# Nanobody swaps against a MoaD/ThiS family protein

The starting design was a 117-residue nanobody (VHH), modelled with all three CDR loops against a largely helical face of a MoaD/ThiS family protein from Eubacteriales.

Target sequence: MITVKYIGLYSDLAGITEEKLEIPAEGTTARQLAIELCERFGPEFEHVVFESNRSGWSCAMFINGRAASMKSPIQDGNVITITYQLEGGD

Starting nanobody: QVQLVESGGGLVQPGGSLRLSCAASRSVEDFVRYGWYRQAPGKERESVASHKVLRPIEYADSVKGRFTISRDNAKNTVYLQMNSLKPEDTAVYYCTTKYLGDRYDSWGQGTQVTVSS

In silico complex, binder last:
């Protein structure tokens, strides 16, 4: 089981703030998680998660508090946070 | 417009093995789900193996422990390893995929597998 947390707009579009998901025993990747969530929550969610052509994030994804790339591994017990891209860090 | 091309079928004796390949024209990392179906003469098409990318791989009861589905992201290819083949495994095998944002699943043209003495 992993925990996925949705911040602000992401929670509005998902209709929930937090959920637990089962993942394969061998784990998954941040990209594969994002694809599953976009399939479930629909195109408005996809639009704010991926750049067009899905080559990069429009959101920020954190795995246990560390920023994730699309290739970042996700393992059982991880806490995933999906939130805004905030450049500048103020 | 993904194109799926199956290969690796053929004639094999009972107890033998085959590895089916499905080459995809788009990145297999973008699959929401992928799998293999088969259809024997006079029978309805049935799911053999399927993988929704965050769910456990599912196998038909008749092939559990003998067949293994996998994918190779670098080669844009999905595989079906078939071991301990039986005459009842004789069928045309189809690769299927669904990509994020596509309305419908895509299907290959199929590859024949014949298991006979």
């Amino acid at each position: 089981m992993i925990t996925v947390k949705y911040i602000g707009l992401y929670s509005d579009l998902a209709g929930i703030t937090e959920e637990k998901l089962e993942i394969p025993a061998e784990g998954t990747t941040a990209r594969q998680l994002a694809i599953e969530l976009c399939e479930r929550f629909g195109p408005e969610f996809e639009h704010v998660v991926f750049e067009s052509n899905r080559s990069g994030w429009s959101c920020a994804m954190f795995i246990n508090g560390r920023a994730a790339s699309m290739k970042s591994p996700i393992q059982d017990g991880n806490v995933i946070t999906i939130t805004y891209q905030l450049e500048g860090g103020d | 417009q993904v194109q799926l091309v199956e290969s690796g079928g053929g004639l094999v004796q009972p107890g033998g093995s085959l590895r089916l390949s499905c080459a995809a024209s788009r990145s297999v990392e973008d699959f929401v789900r992928y799998g293999w179906y088969r259809q024997a003469p006079g029978k309805e098409r049935e799911s053999v193996a399927s993988h929704k990318v965050l769910r456990p791989i599912e196998y038909a009861d008749s092939v559990k422990g003998r067949f293994t589905i996998s994918r190779d992201n670098a080669k844009n290819t999905v595989y079906l390893q078939m071991n301990s083949l039986k005459p009842e495994d004789t069928a045309v095998y189809y690769c299927t995929t669904k990509y994020l944002g596509d309305r419908y699943d895509s299907w290959g043209q199929g590859t024949q597998v014949t298991v006979s003495s």

Numbering runs sequentially along each chain and follows no antibody scheme. In CDR1, binder D30 formed a salt bridge with target R31, and V32 lay against target E39. In CDR2, binder L54 rested on target T28, L33 and E36, and R55 paired with E36. In CDR3, binder K98 paired with target E39, while L100 reached a patch around target I35 and C38. Framework R71 hydrogen-bonded to target Q32.

All structures and outcomes here were computed, and none was confirmed by experiment. Each round made one swap in the reference, meaning the best design up to that point.

Round 1. G101->Y put an aromatic ring on a CDR3 glycine that only grazed target R54. Against the reference, the swap was predicted to leave the nanobody a poorer binder. The variant could not be placed reliably on the target. Glycine may suit this spot because it takes little room and permits backbone angles that other residues resist.

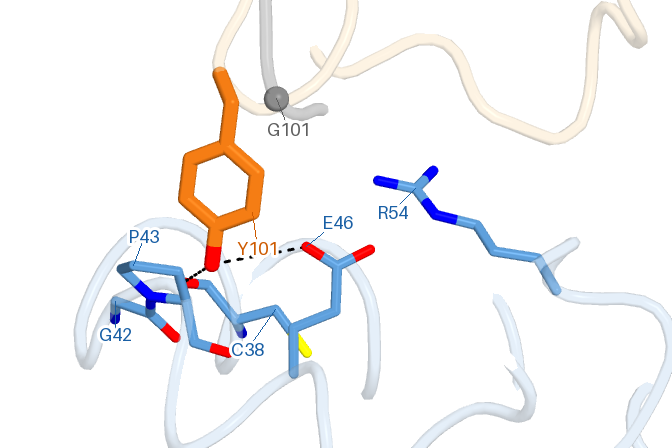
G101->Y near target E46 and R54, with the old side chain in gray, the new one in orange and target residues in blue. Dashes in these pictures mark polar contacts in a single prediction; the text goes by what most predictions agree on, which may be fewer bonds.

Round 2. L54->P replaced the CDR2 leucine that rested on target T28, L33 and E36. The variant's predicted affinity for the target decreased, and its position became uncertain. Proline is shorter than leucine and constrains the backbone, so it may have both given up nonpolar contact and distorted the loop.

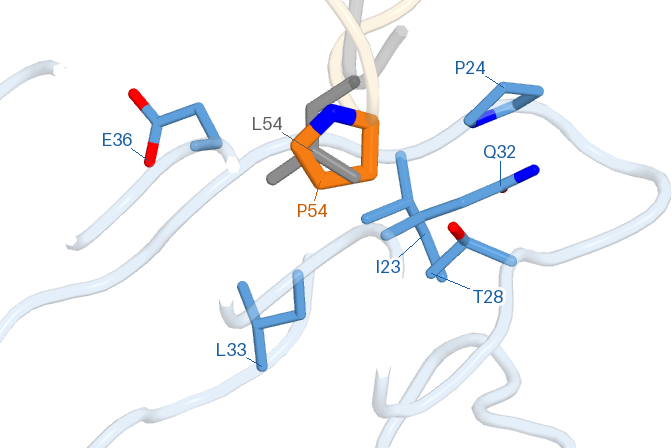
L54->P with target T28, Q32, L33 and E36.

Round 3. L100->M changed the CDR3 leucine that lay against target I35, C38, E39, E46 and R54, and whose backbone hydrogen-bonded to R54. The complex was predicted to hold together less tightly than the reference. No dependable binding geometry emerged. Methionine is also hydrophobic, but it is unbranched and more flexible, which suggests that leucine's shape mattered.

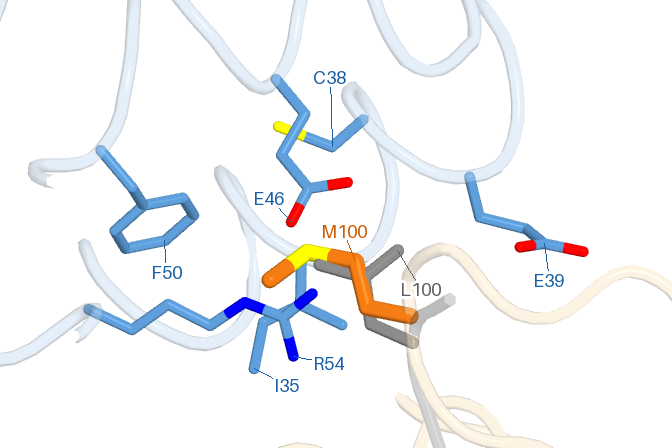
L100->M among target I35, C38, E39, E46 and R54.

Round 4. L100->Q put a polar amide in place of the same leucine, over target I35 and C38. The binder with this swap was predicted to underperform the reference, and where it sat was unclear. An amide is costly to shield from water without hydrogen-bond partners, and it was probably a poor substitute for a branched hydrocarbon.

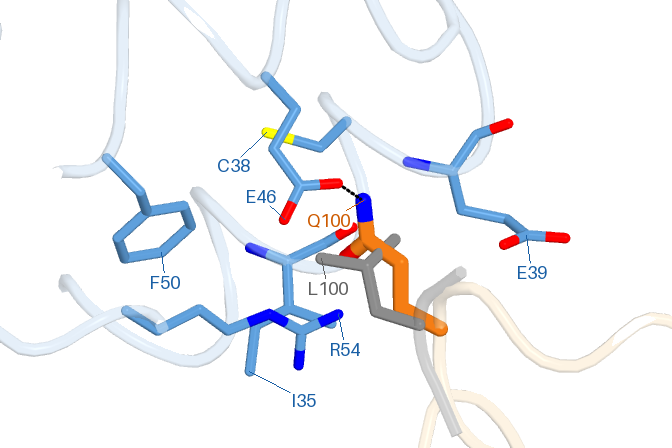
L100->Q among target I35, C38, E39, E46 and R54.

Round 5. G101->F returned to the glycine at the edge of target R54. Predicted engagement of the target was reduced relative to the reference, with no well-defined complex. Phenylalanine lacks tyrosine's hydroxyl, so the shared trouble was more likely the added bulk or the loss of glycine's flexibility.

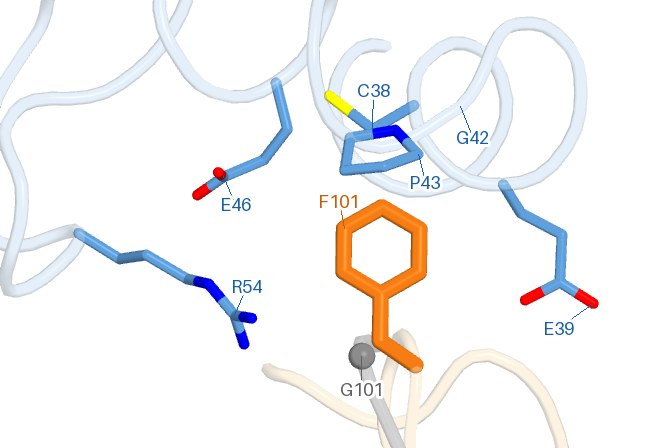
G101->F near target C38, E46 and R54.

Round 6. D30->E lengthened the CDR1 side chain that paired with target R31, while keeping its charge. Predicted binding after the swap was weaker, and the nanobody's placement was unreliable. A negative charge alone was apparently not enough. The extra methylene may have put the carboxylate in a less suitable spot.

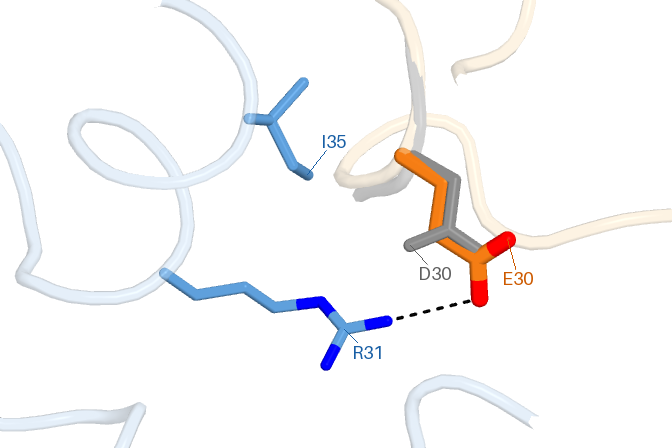
D30->E beside target R31 and I35.

Round 7. R26->Y replaced a CDR1 arginine that sat close to another positive charge, target R54. Against the reference, the swap was predicted to make the nanobody a better binder, and it was carried forward. Y26 made no lasting contact with the target, but binder D30 gained a salt bridge with R54. The benefit probably came from removing the repulsion and letting R54 pair with an opposite charge.

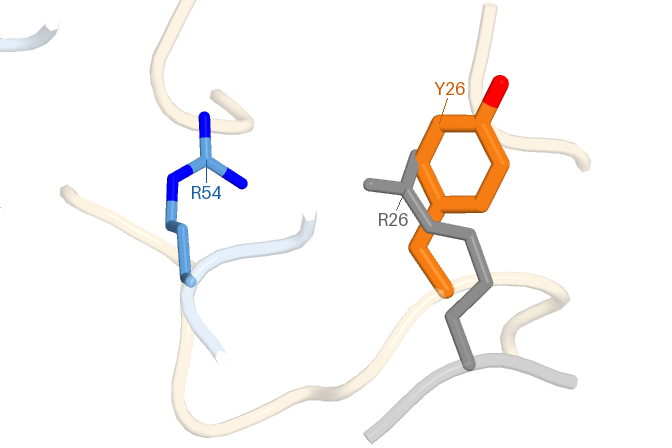
R26->Y with target R54.

Round 8. D30->E was tried on the new reference, where the aspartate paired with target R31 and R54 and also lay against I35. The variant's predicted affinity decreased sharply, and again no trustworthy arrangement was found. A longer acidic side chain may have been unable to hold both salt bridges while keeping its charge clear of the nonpolar I35.

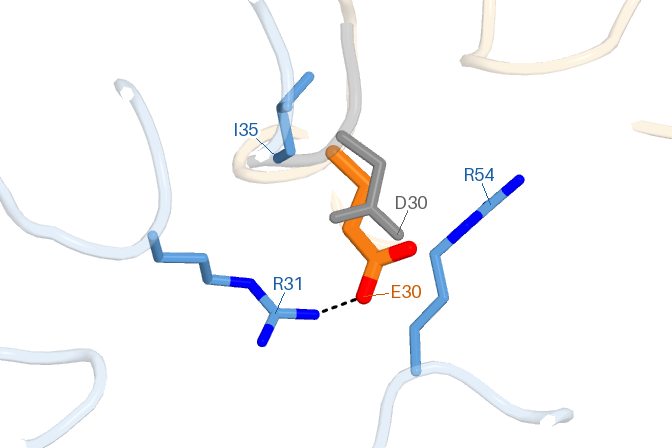
D30->E with target R31, I35 and R54.

Round 9. V32->N replaced the CDR1 valine lying against target E39. The complex was predicted to be far less tight than the reference, and its geometry was left unsettled. Although glutamate is charged at its tip, its stem is hydrocarbon. Valine may have suited that stem better than a polar residue of similar size.

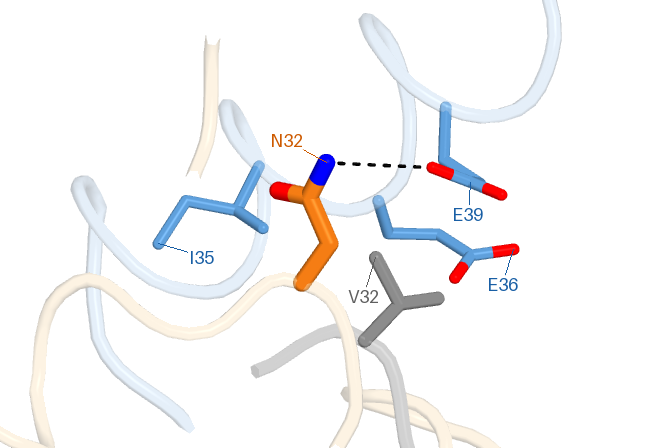
V32->N near target I35, E36 and E39.

Round 10. L54->H put a polar ring where the CDR2 leucine met target T28, L33 and E36. The binder with this swap was predicted to fall far short of the reference, and it had no clear resting place on the target. A flat imidazole probably matched this surface less well than leucine in both shape and polarity.

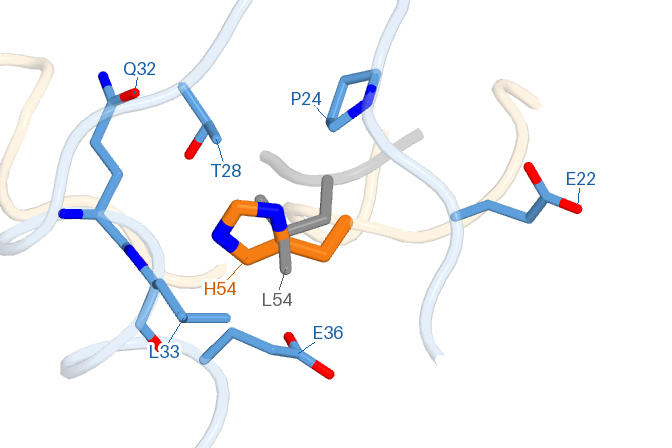
L54->H with target T28, Q32, L33 and E36.

Round 11. K52->R exchanged one basic residue for another at a CDR2 position with no consistent target contact. Predicted engagement improved greatly, and the variant became the reference. R52 formed a salt bridge with target E36, and the neighbouring binder V53 came to rest on target I35 and E36. Arginine's longer reach and broad guanidinium group probably allowed a pairing that lysine had not held, drawing the loop against the helix.

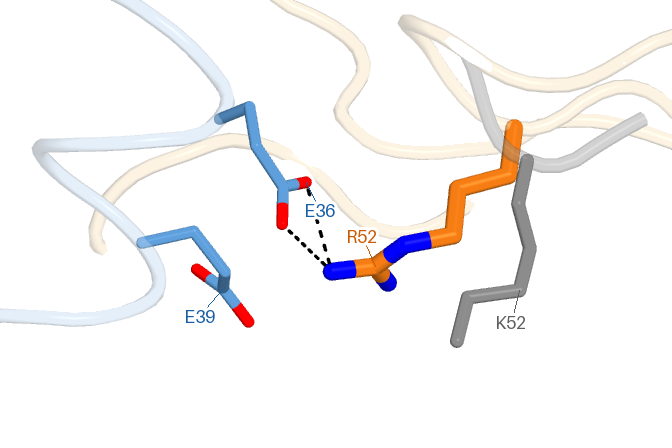
K52->R near target E36 and E39.

Round 12. D30->F put a nonpolar ring in place of the aspartate that paired with target R31 and R54 and touched I35. Predicted binding after the swap was stronger, and it was kept. F30 lay against target R31, I35, F50 and R54. Binder V32 also gained contact with target I35, and binder L100 with target F50. Arginines can lie flat against aromatic rings, and this, together with a more continuous hydrophobic patch, probably outweighed the two lost salt bridges.

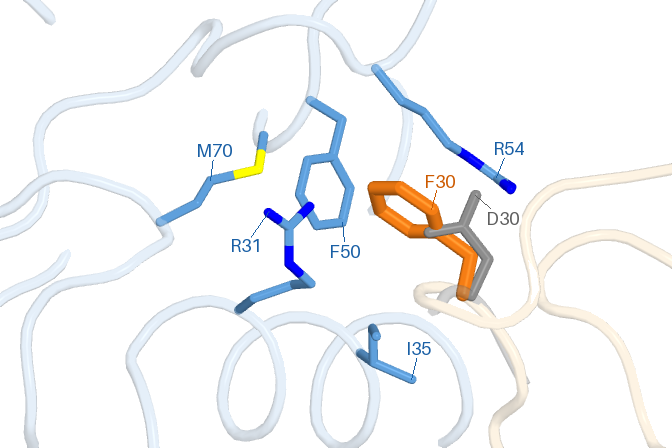
D30->F among target R31, I35, F50 and R54.

Round 13. L100->Y enlarged the CDR3 leucine, which now touched target I35, C38, E39, E46, F50 and R54 and retained its backbone hydrogen bond. Against the reference, the swap was predicted to leave a much poorer binder, with no convincing fit to the target. Taken with the methionine and glutamine results, this suggested a site closely matched to leucine's size and branching.

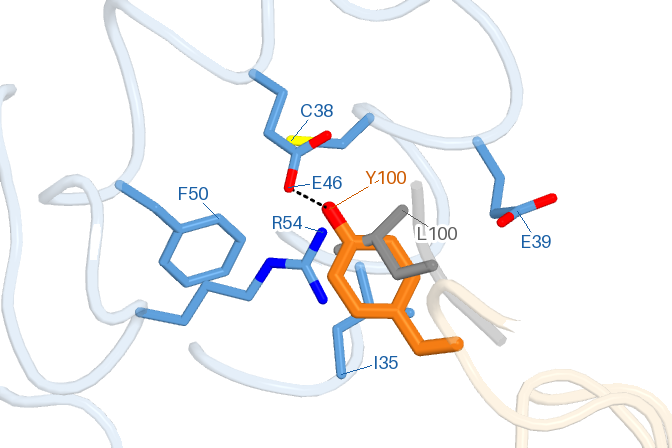
L100->Y among target I35, C38, E46, F50 and R54.

Round 14. L54->F replaced the CDR2 leucine, by then in contact with target T28, Q32, L33 and E36. The variant's predicted affinity dropped steeply. F54 kept all of those neighbours and added target I23, but binder V53 lost its contacts with target I35 and E36. The larger ring may have propped the loop away from the helix, costing more next door than it gained for itself.

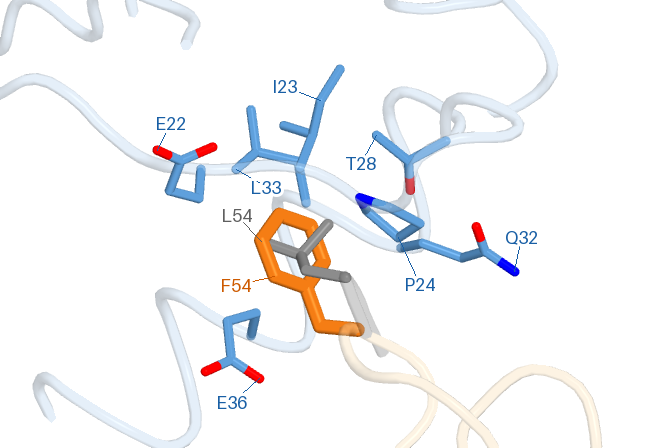
L54->F with target I23, T28, Q32, L33 and E36.

Round 15. R55->H changed a CDR2 arginine that had paired with target E36 in the starting design but now only brushed P24. The complex was predicted to be about as tight as the reference, which stayed in place. H55 brushed P24 in the same way. With binder R52 pairing with E36, position 55 seemed to contribute little.

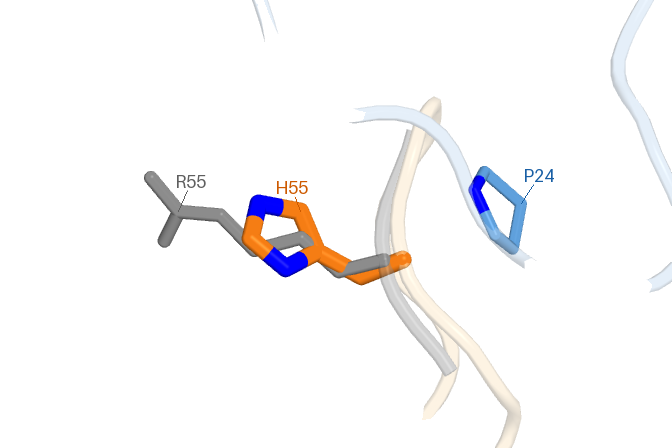
R55->H beside target P24.

Round 16. Y99->E put a negative charge on the CDR3 position where tyrosine hydrogen-bonded to target R54. The binder with this swap was predicted to underperform the reference. E99 did form a salt bridge with R54, so the contacts alone did not explain the loss. An exposed ion pair may gain little over solvation by water, and the tyrosine ring may have helped support the loop.

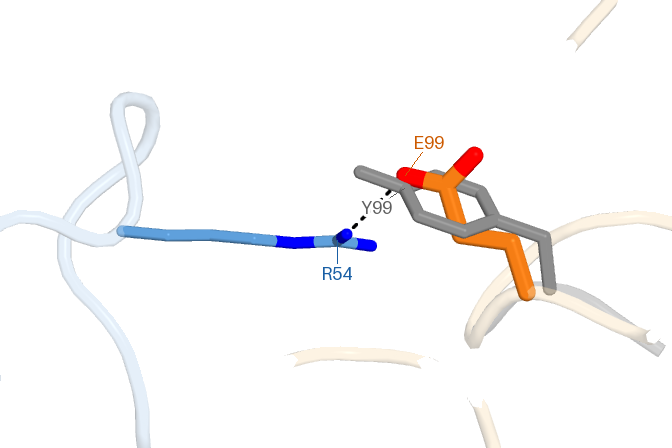
Y99->E with target R54.

Round 17. F30->W enlarged the CDR1 ring that lay against target R31, I35, F50 and R54. Predicted engagement was comparable to the reference, so phenylalanine stayed. W30 kept the same neighbours and also reached target M70. The site appeared to have room for either ring, with no clear return on the extra contact.

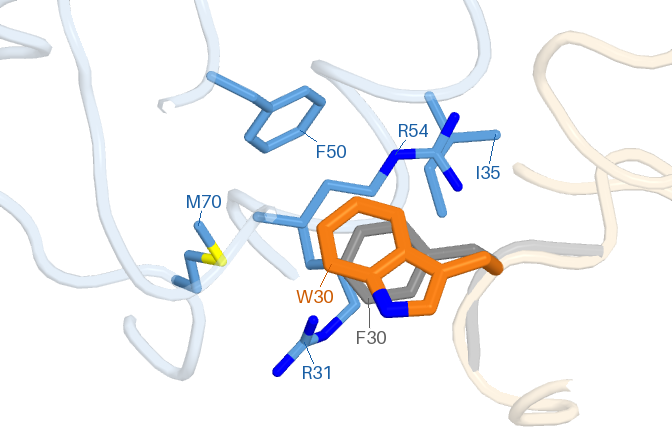
F30->W among target R31, I35, F50, R54 and M70.

Round 18. G101->V put a small branched side chain on the CDR3 glycine, which lightly touched target E46 and R54. Predicted binding after the swap was much weaker. V101 settled against E46, but binder L100 lost its backbone hydrogen bond to target R54. Since the two aromatic residues had also fared poorly here, glycine probably allowed the loop shape that presented L100 to the target.

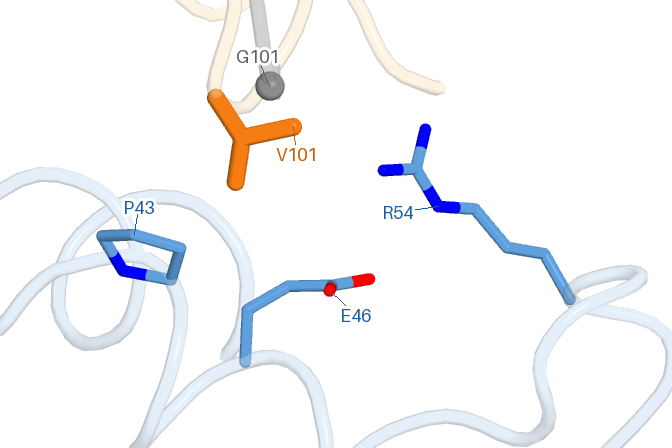
G101->V near target P43, E46 and R54.

The best design overall was the one reached in round 12, carrying R26->Y + D30->F + K52->R. It was predicted to bind far better than the starting design, and its modelled interface was well defined.

Final nanobody: QVQLVESGGGLVQPGGSLRLSCAASYSVEFFVRYGWYRQAPGKERESVASHRVLRPIEYADSVKGRFTISRDNAKNTVYLQMNSLKPEDTAVYYCTTKYLGDRYDSWGQGTQVTVSS

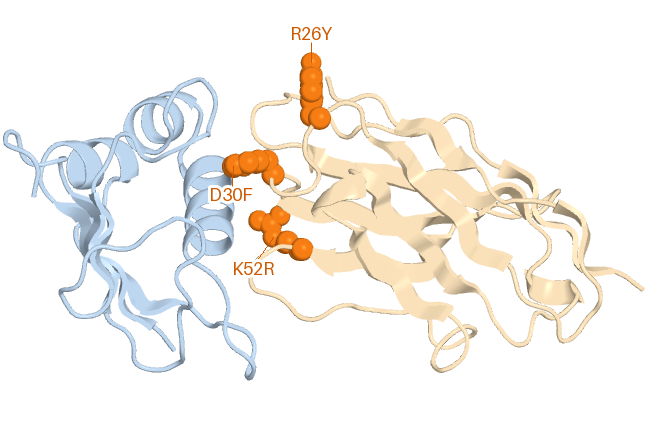
The whole final complex, with the target in pale blue, the binder in pale orange and the side chains that differ from the start as orange spheres.

For this target, the predictions favored a nonpolar core around target I35 and F50. It called for an aromatic ring at binder position 30, either phenylalanine or tryptophan, and leucine at 100, flanked by valines at 32 and 53. Binder L54 covered an adjoining patch at target T28, Q32, L33 and E36, and no replacement tried there or at 100 matched leucine.

Around that core, the favored design paired binder R52 with target E36, binder K98 with target E39, and binder E29 with target R31, although positions 29, 53 and 98 were never varied. Target R54 took hydrogen bonds from binder Y99 and the backbone of L100, an arrangement that seemed to depend on glycine at 101. Binder position 55 accepted histidine as readily as arginine.

The predictions argued against a positive charge at binder position 26 near target R54, polar replacements at 32, 54 or 100, and glutamate at 30 or 99. They also disfavored proline at 54, rings at 54 or 100, and every side chain tried at 101. An added contact was not enough by itself, especially when a neighbouring residue lost its own.